# Nanobody replacements against a mycobacterial IPT/TIG domain protein

The starting design is a nanobody that sits across strands and neighboring loops of an IPT/TIG domain-containing protein from Mycobacterium. All structures and binding changes here are computational predictions, not observations.

Target: MANDAPDAPAPPPQPAPPAGPVITAVGGRVLITGAGFLPNHSVTVRITRAGDDIADYLTYTTDADGRLSATLPPTAVAETAQIAASDHRPDPHGDHGLLWSNTVTVADGA

Starting nanobody: QVQLVESGGGLVQPGRSLRLSCAASGYTIRNSLLAWYRQAPGKQRELVASIFPNGFTNYADSVKGRFTISRDNGKNTVYLQMNSLKPEDTAVYYCNVNTSSYWGQGTQVTVSS

Numbering is sequential along each chain rather than by an antibody scheme. The binder's CDR3 runs along target Asp53, Ile54 and Ala55, while its CDR2 phenylalanines, Phe52 and Phe56, cover target Leu98. All three CDRs reach target Tyr57 and His96. Each step modifies the reference, the best design so far.

## 1. CDR3 position 98

Lysine in place of Asn98 is predicted to be strongly unfavorable. The asparagine rests against target Ile54, Ala55 and Tyr57, with a backbone hydrogen bond to Ala55. The variant has no reliable pose, so a longer, charged side chain may fit poorly in these surroundings.

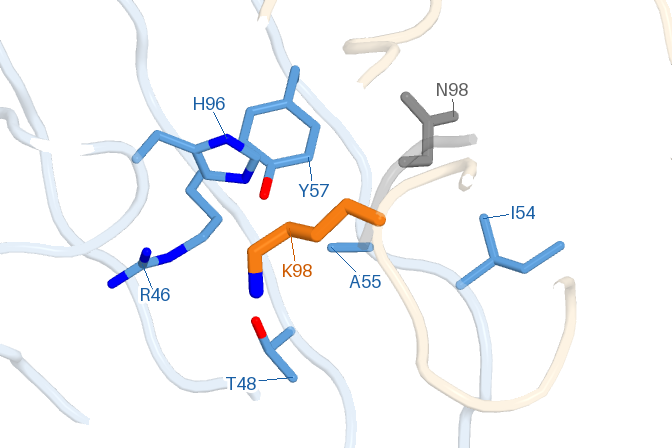
Lysine in place of Asn98, laid onto the reference pose near target Ile54, Ala55 and Tyr57, with the old side chain gray, the new one orange and target residues blue. Dashes in these pictures mark polar contacts in a single prediction; a bond that most other predictions lack is treated as absent in the text.

## 2. CDR1 position 35

Glycine in place of Ala35 is expected to weaken binding. Alanine only grazes target His96, and glycine makes no lasting contact. Binder Phe52 and Thr99 gain packing, so the contacts explain little; the missing methyl group may support the nanobody's own fold.

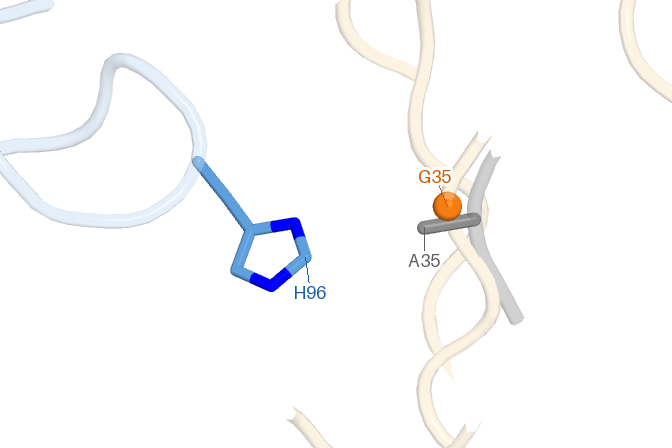
Glycine in place of Ala35, with target His96.

## 3. CDR3 positions 98 and 102

With lysine in place of Asn98 and serine in place of Tyr102, the model rates the variant a much weaker binder than the reference. Serine removes a ring that lies against target Asp53 and Ile54, and no dependable pose emerges. Lysine alone fares similarly, leaving the serine's effect unknown.

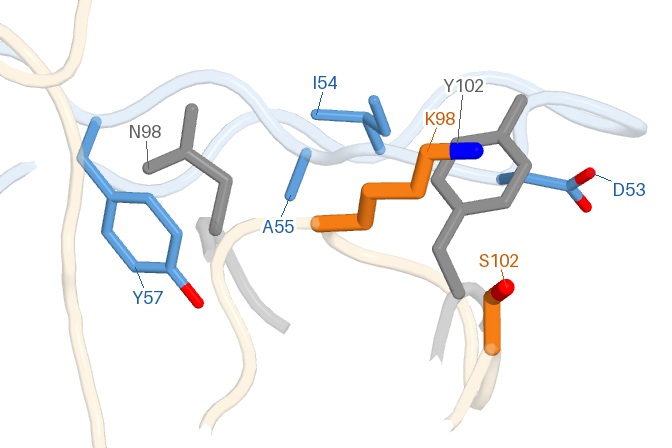
The replacements at 98 and 102, laid onto the reference pose beside target Asp53, Ile54, Ala55 and Tyr57.

## 4. CDR2 position 56

Assessed with arginine in place of Phe56, the binder is predicted to underperform the reference by far. The phenyl ring covers target His88 and Leu98, whereas the arginine variant cannot be placed with confidence. This patch probably prefers a nonpolar ring to a flexible, charged chain.

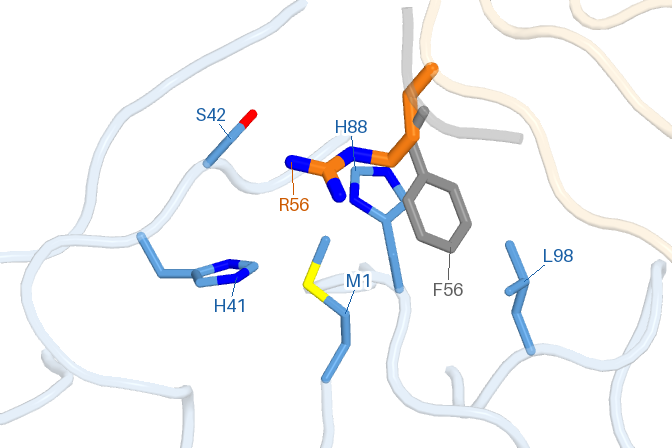
Arginine in place of Phe56, near target His88 and Leu98.

## 5. CDR3 positions 98 and 99

Against the reference, lysine in place of Asn98 with aspartate in place of Thr99 likely wins on predicted binding, by a large margin. Lys98 gives up the asparagine's contacts and lies against target His96, while Asp99 keeps the threonine's hydrogen bonds to target Tyr57 and His96.

The interface also shifts. Binder Asn31 now touches target Asp56 and Leu58 and forms a backbone hydrogen bond with target Tyr57, while binder Leu47, Ser50 and Asn58 lose contacts with target His96. Aspartate turns the unfavorable lysine variant into an improvement, perhaps by balancing its charge, but is not tested alone. Both replacements enter the reference.

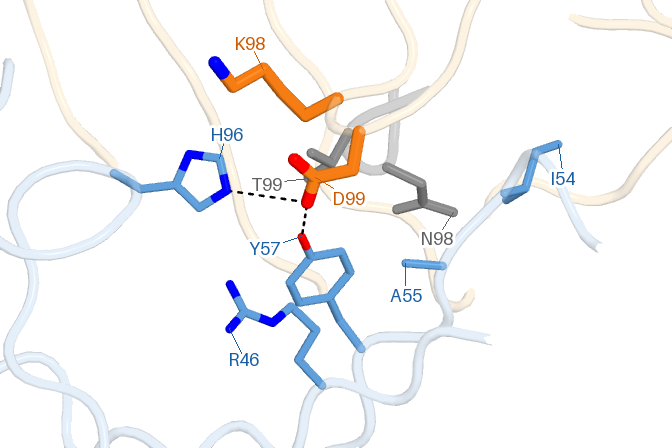
Lysine and aspartate in place of Asn98 and Thr99, near target Arg46, Tyr57 and His96.

## 6. CDR2 positions 53 and 56

Isoleucine in place of Pro53 with threonine in place of Phe56 is computed to be highly unfavorable. The pair removes both the proline resting on target Tyr57 and the ring over target His88 and Leu98. The pose becomes uncertain, and either loss could be responsible.

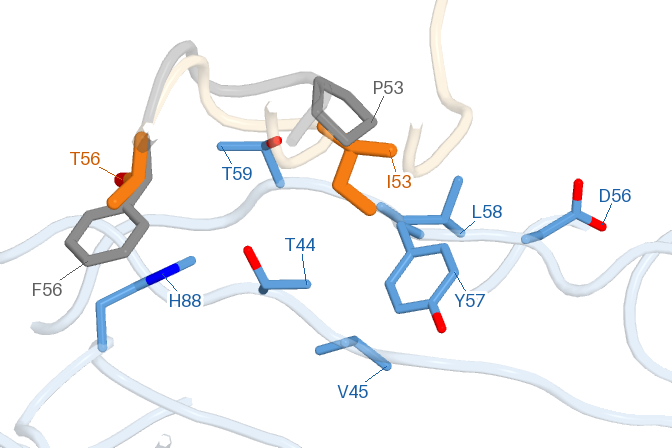
The replacements at 53 and 56, laid onto the reference pose near target Tyr57, Thr59 and His88.

## 7. CDR3 position 97

Leucine in place of Val97 is expected to weaken binding sharply. Valine touches target Ile54, but the leucine variant finds no convincing pose. Both are hydrophobic, which suggests that valine's compact, beta-branched shape matters.

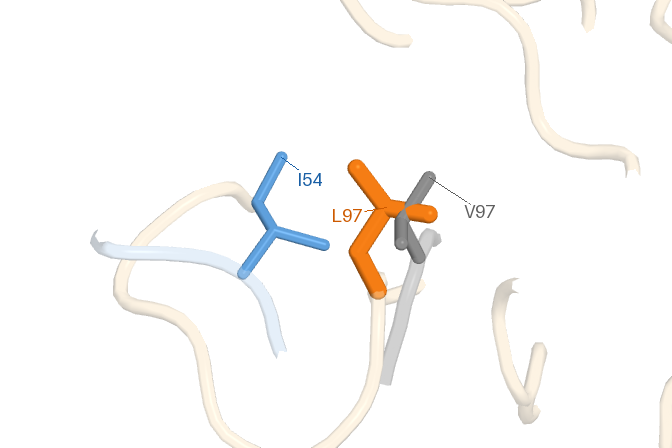
Leucine in place of Val97, with target Ile54.

## 8. CDR1 position 31 and CDR2 position 53

By the model's reckoning, isoleucine in place of Asn31 with histidine in place of Pro53 makes a far weaker binder. The original residues together meet target Asp56, Tyr57 and Leu58. Bulkier side chains may crowd this strand, but without a reliable pose the cause stays open.

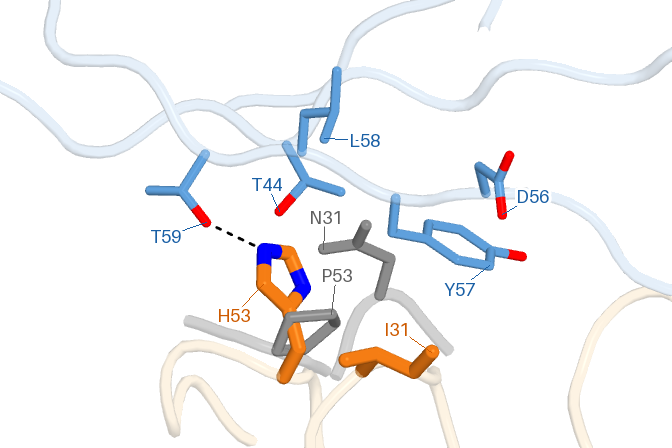
The replacements at 31 and 53, beside target Asp56, Tyr57 and Leu58.

## 9. CDR2 position 53 and CDR3 position 99

Assessed with serine in place of Pro53 and methionine in place of Asp99, the binder falls far below the reference in the prediction. Serine still touches target Tyr57 and adds a hydrogen bond to its backbone. Methionine trades the aspartate's hydrogen bonds for packing against target Ala55 and Tyr57, and binder Ser101 loses a hydrogen bond to target Asp53. The lost polar contacts, proline's rigidity or both may matter.

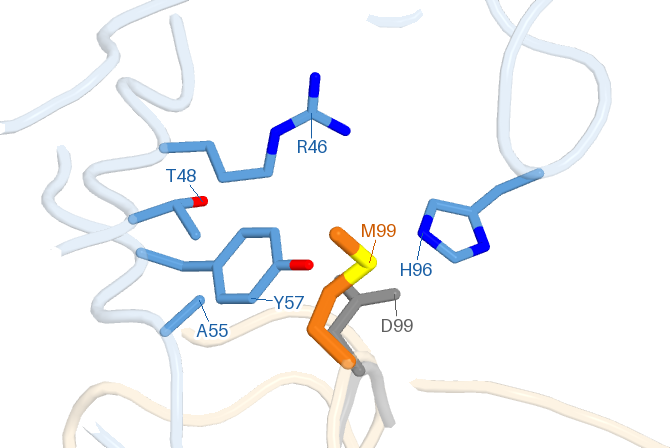
Methionine in place of Asp99, near target Ala55, Tyr57 and His96.

## 10. CDR1 position 32 and CDR3 position 101

Glycine in place of both Ser32 and Ser101 likely ties with the reference on predicted binding. Position 32 only brushes the target before and after. Gly101 loses the serine's hydrogen bonds to target Asp53, which therefore seem dispensable. The reference keeps both serines.

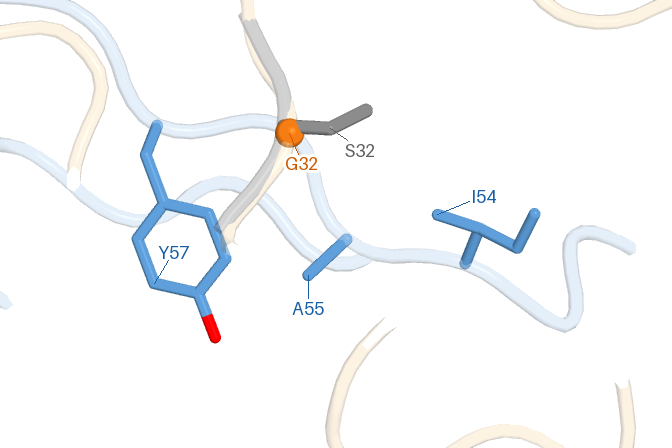
Glycine in place of Ser32, near target Ile54, Ala55 and Tyr57.

## 11. CDR1 positions 31 and 33

Methionine in place of both Asn31 and Leu33 is modelled as unfavorable. Met31 retains the backbone bond to target Tyr57 and contact with target Leu58, but no longer touches target Asp56. Met33 meets target Tyr57 and His96 as leucine does. The lost contact or the added flexibility could account for the decline.

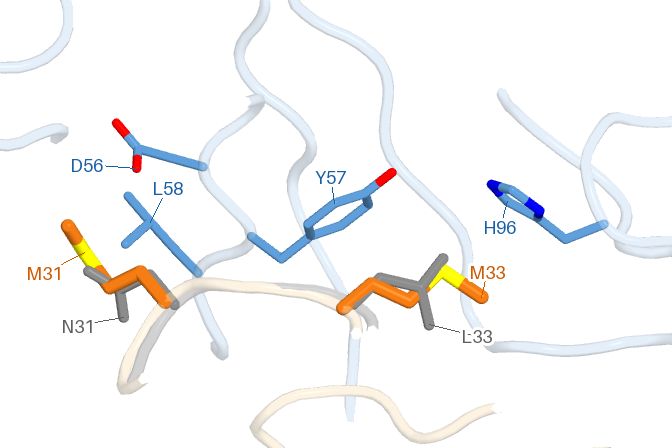
Methionine in place of Asn31 and Leu33, with target Asp56, Tyr57, Leu58 and His96.

## 12. CDR2 position 58 and CDR3 position 98

Lysine in place of Asn58 with arginine in place of Lys98 is expected to leave binding about as is. Position 58 remains marginal. Arg98 keeps the positive charge and the packing on target His96, and adds a hydrogen bond there. Binder Phe52 and Asn54 lose contacts with target His88, possibly offsetting that gain. Neither replacement is carried forward.

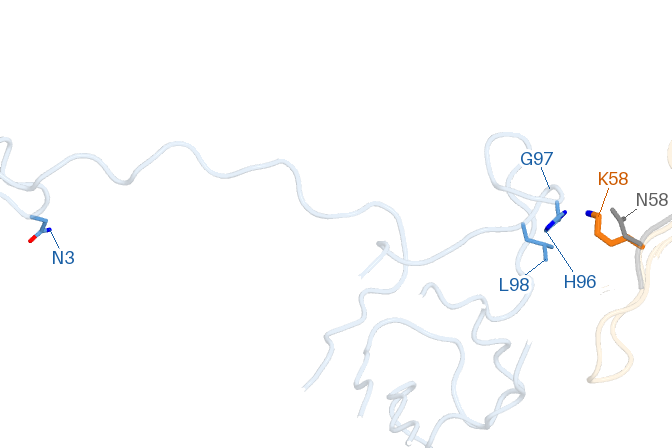
Lysine in place of Asn58, near target His96, Gly97 and Leu98.

## 13. CDR2 position 53 and CDR3 position 98

The model makes the variant with phenylalanine in place of Pro53 and leucine in place of Lys98 a much weaker binder. No trustworthy pose remains. A large ring may crowd target Tyr57, and leucine removes the charge beside binder Asp99, but the two effects cannot be separated.

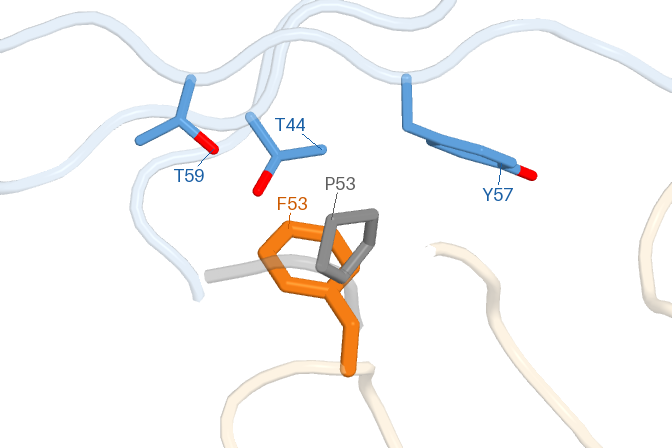
Phenylalanine in place of Pro53, near target Thr44, Tyr57 and Thr59.

## 14. CDR2 positions 53 and 58

Assessed with serine in place of Pro53 and valine in place of Asn58, the binder is predicted to trail the reference badly. Valine gains packing on target Leu98, but serine hardly reaches target Tyr57. Binder Asn31 loses contact with target Asp56, and binder Asn54 loses a hydrogen bond to target His88. Proline may hold CDR2 in shape, although it is never replaced alone.

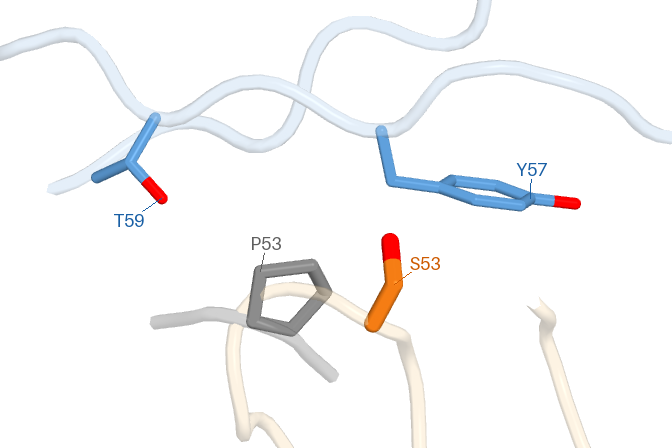
Serine in place of Pro53, with target Tyr57 and Thr59.

## 15. CDR2 position 50

Against the reference, tyrosine in place of Ser50 likely wins on modelled binding. Serine has had no steady target contact since step 5. Tyrosine spans the gap, lying against target His96 and hydrogen bonding to its backbone. Binder Phe52 also gains contact with target Trp100, while binder Asn54 loses its bond to target His88. A long ring with a polar tip appears to suit this site, and Tyr50 joins the reference.

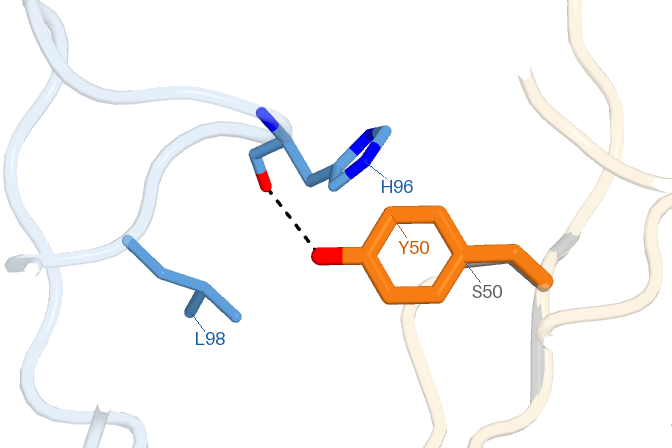
Tyrosine in place of Ser50, with target His96 and Leu98.

## 16. CDR2 position 50 and CDR3 position 98

Serine in place of Tyr50 with aspartate in place of Lys98 is predicted to be very unfavorable. Both positions let go of target His96, and Asp98 touches target Tyr57 instead. Binder Asn58 regains a bond to the target His96 backbone, but binder Asn31 loses its packing on target Asp56 and Leu58. Undoing step 15 explains part of the drop; adjacent negative charges at 98 and 99 may add to it.

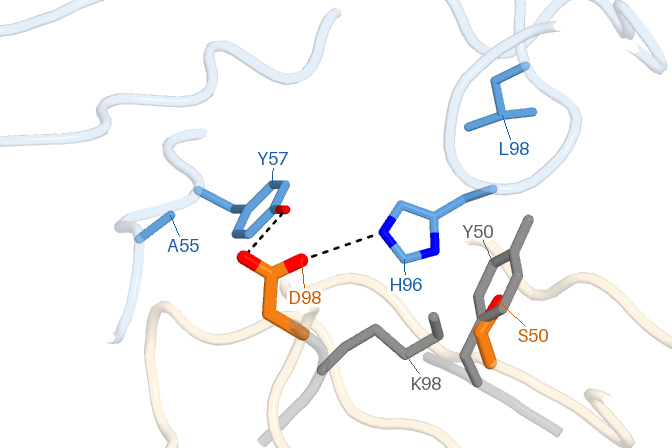
The replacements at 50 and 98, near target Ala55, Tyr57, His96 and Leu98.

## 17. CDR2 position 50

Asparagine in place of Tyr50 is expected to weaken binding. It only skims target His96 and, like serine, seems too short. Binder Phe52 and Val97 lose packing on target Trp100 and Ile54, respectively. Hydrogen bonds regained by binder Asn54 and Asp99 do not appear to compensate.

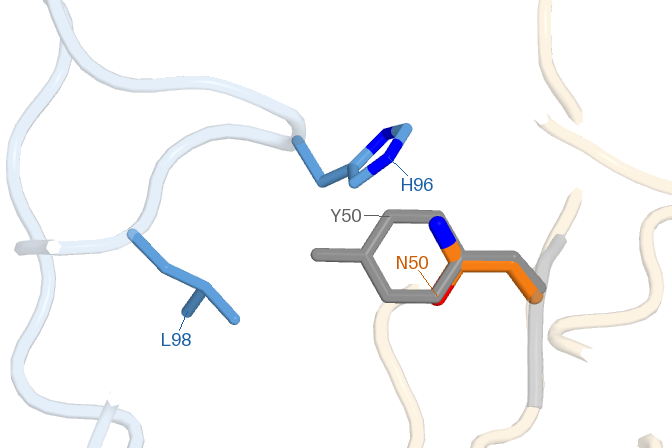
Asparagine in place of Tyr50, with target His96 and Leu98.

## What the predictions favor

The best design is that of step 15, carrying Tyr50, Lys98 and Asp99. Its interface is confidently modelled, and it is predicted to bind far better than the start.

Final nanobody: QVQLVESGGGLVQPGRSLRLSCAASGYTIRNSLLAWYRQAPGKQRELVAYIFPNGFTNYADSVKGRFTISRDNGKNTVYLQMNSLKPEDTAVYYCNVKDSSYWGQGTQVTVSS

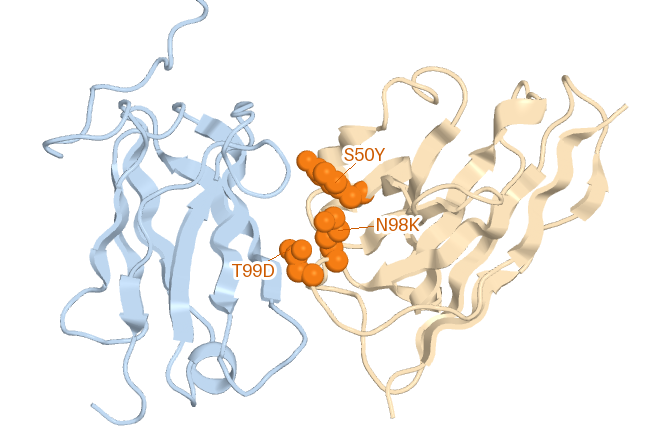
The final complex, with the target pale blue, the binder pale orange and side chains that differ from the start as orange spheres.

The predictions favor a binder that surrounds target His96 and Tyr57. That means a long, hydrogen-bonding ring at binder position 50, and lysine or possibly arginine at 98 paired with aspartate at 99. They also favor keeping binder Phe56 over target His88 and Leu98, compact Val97 against target Ile54, and Ala35. Evidence for binder Pro53, Asn31 and Leu33 along the target Tyr57 strand comes only from paired replacements. Binder positions 32 and 101 appear tolerant.

The model argues against lysine at 98 without its acidic neighbor, short side chains at 50, arginine at 56 and extra bulk at 97. Every variant lacking Pro53 is also predicted to bind far more weakly than its reference.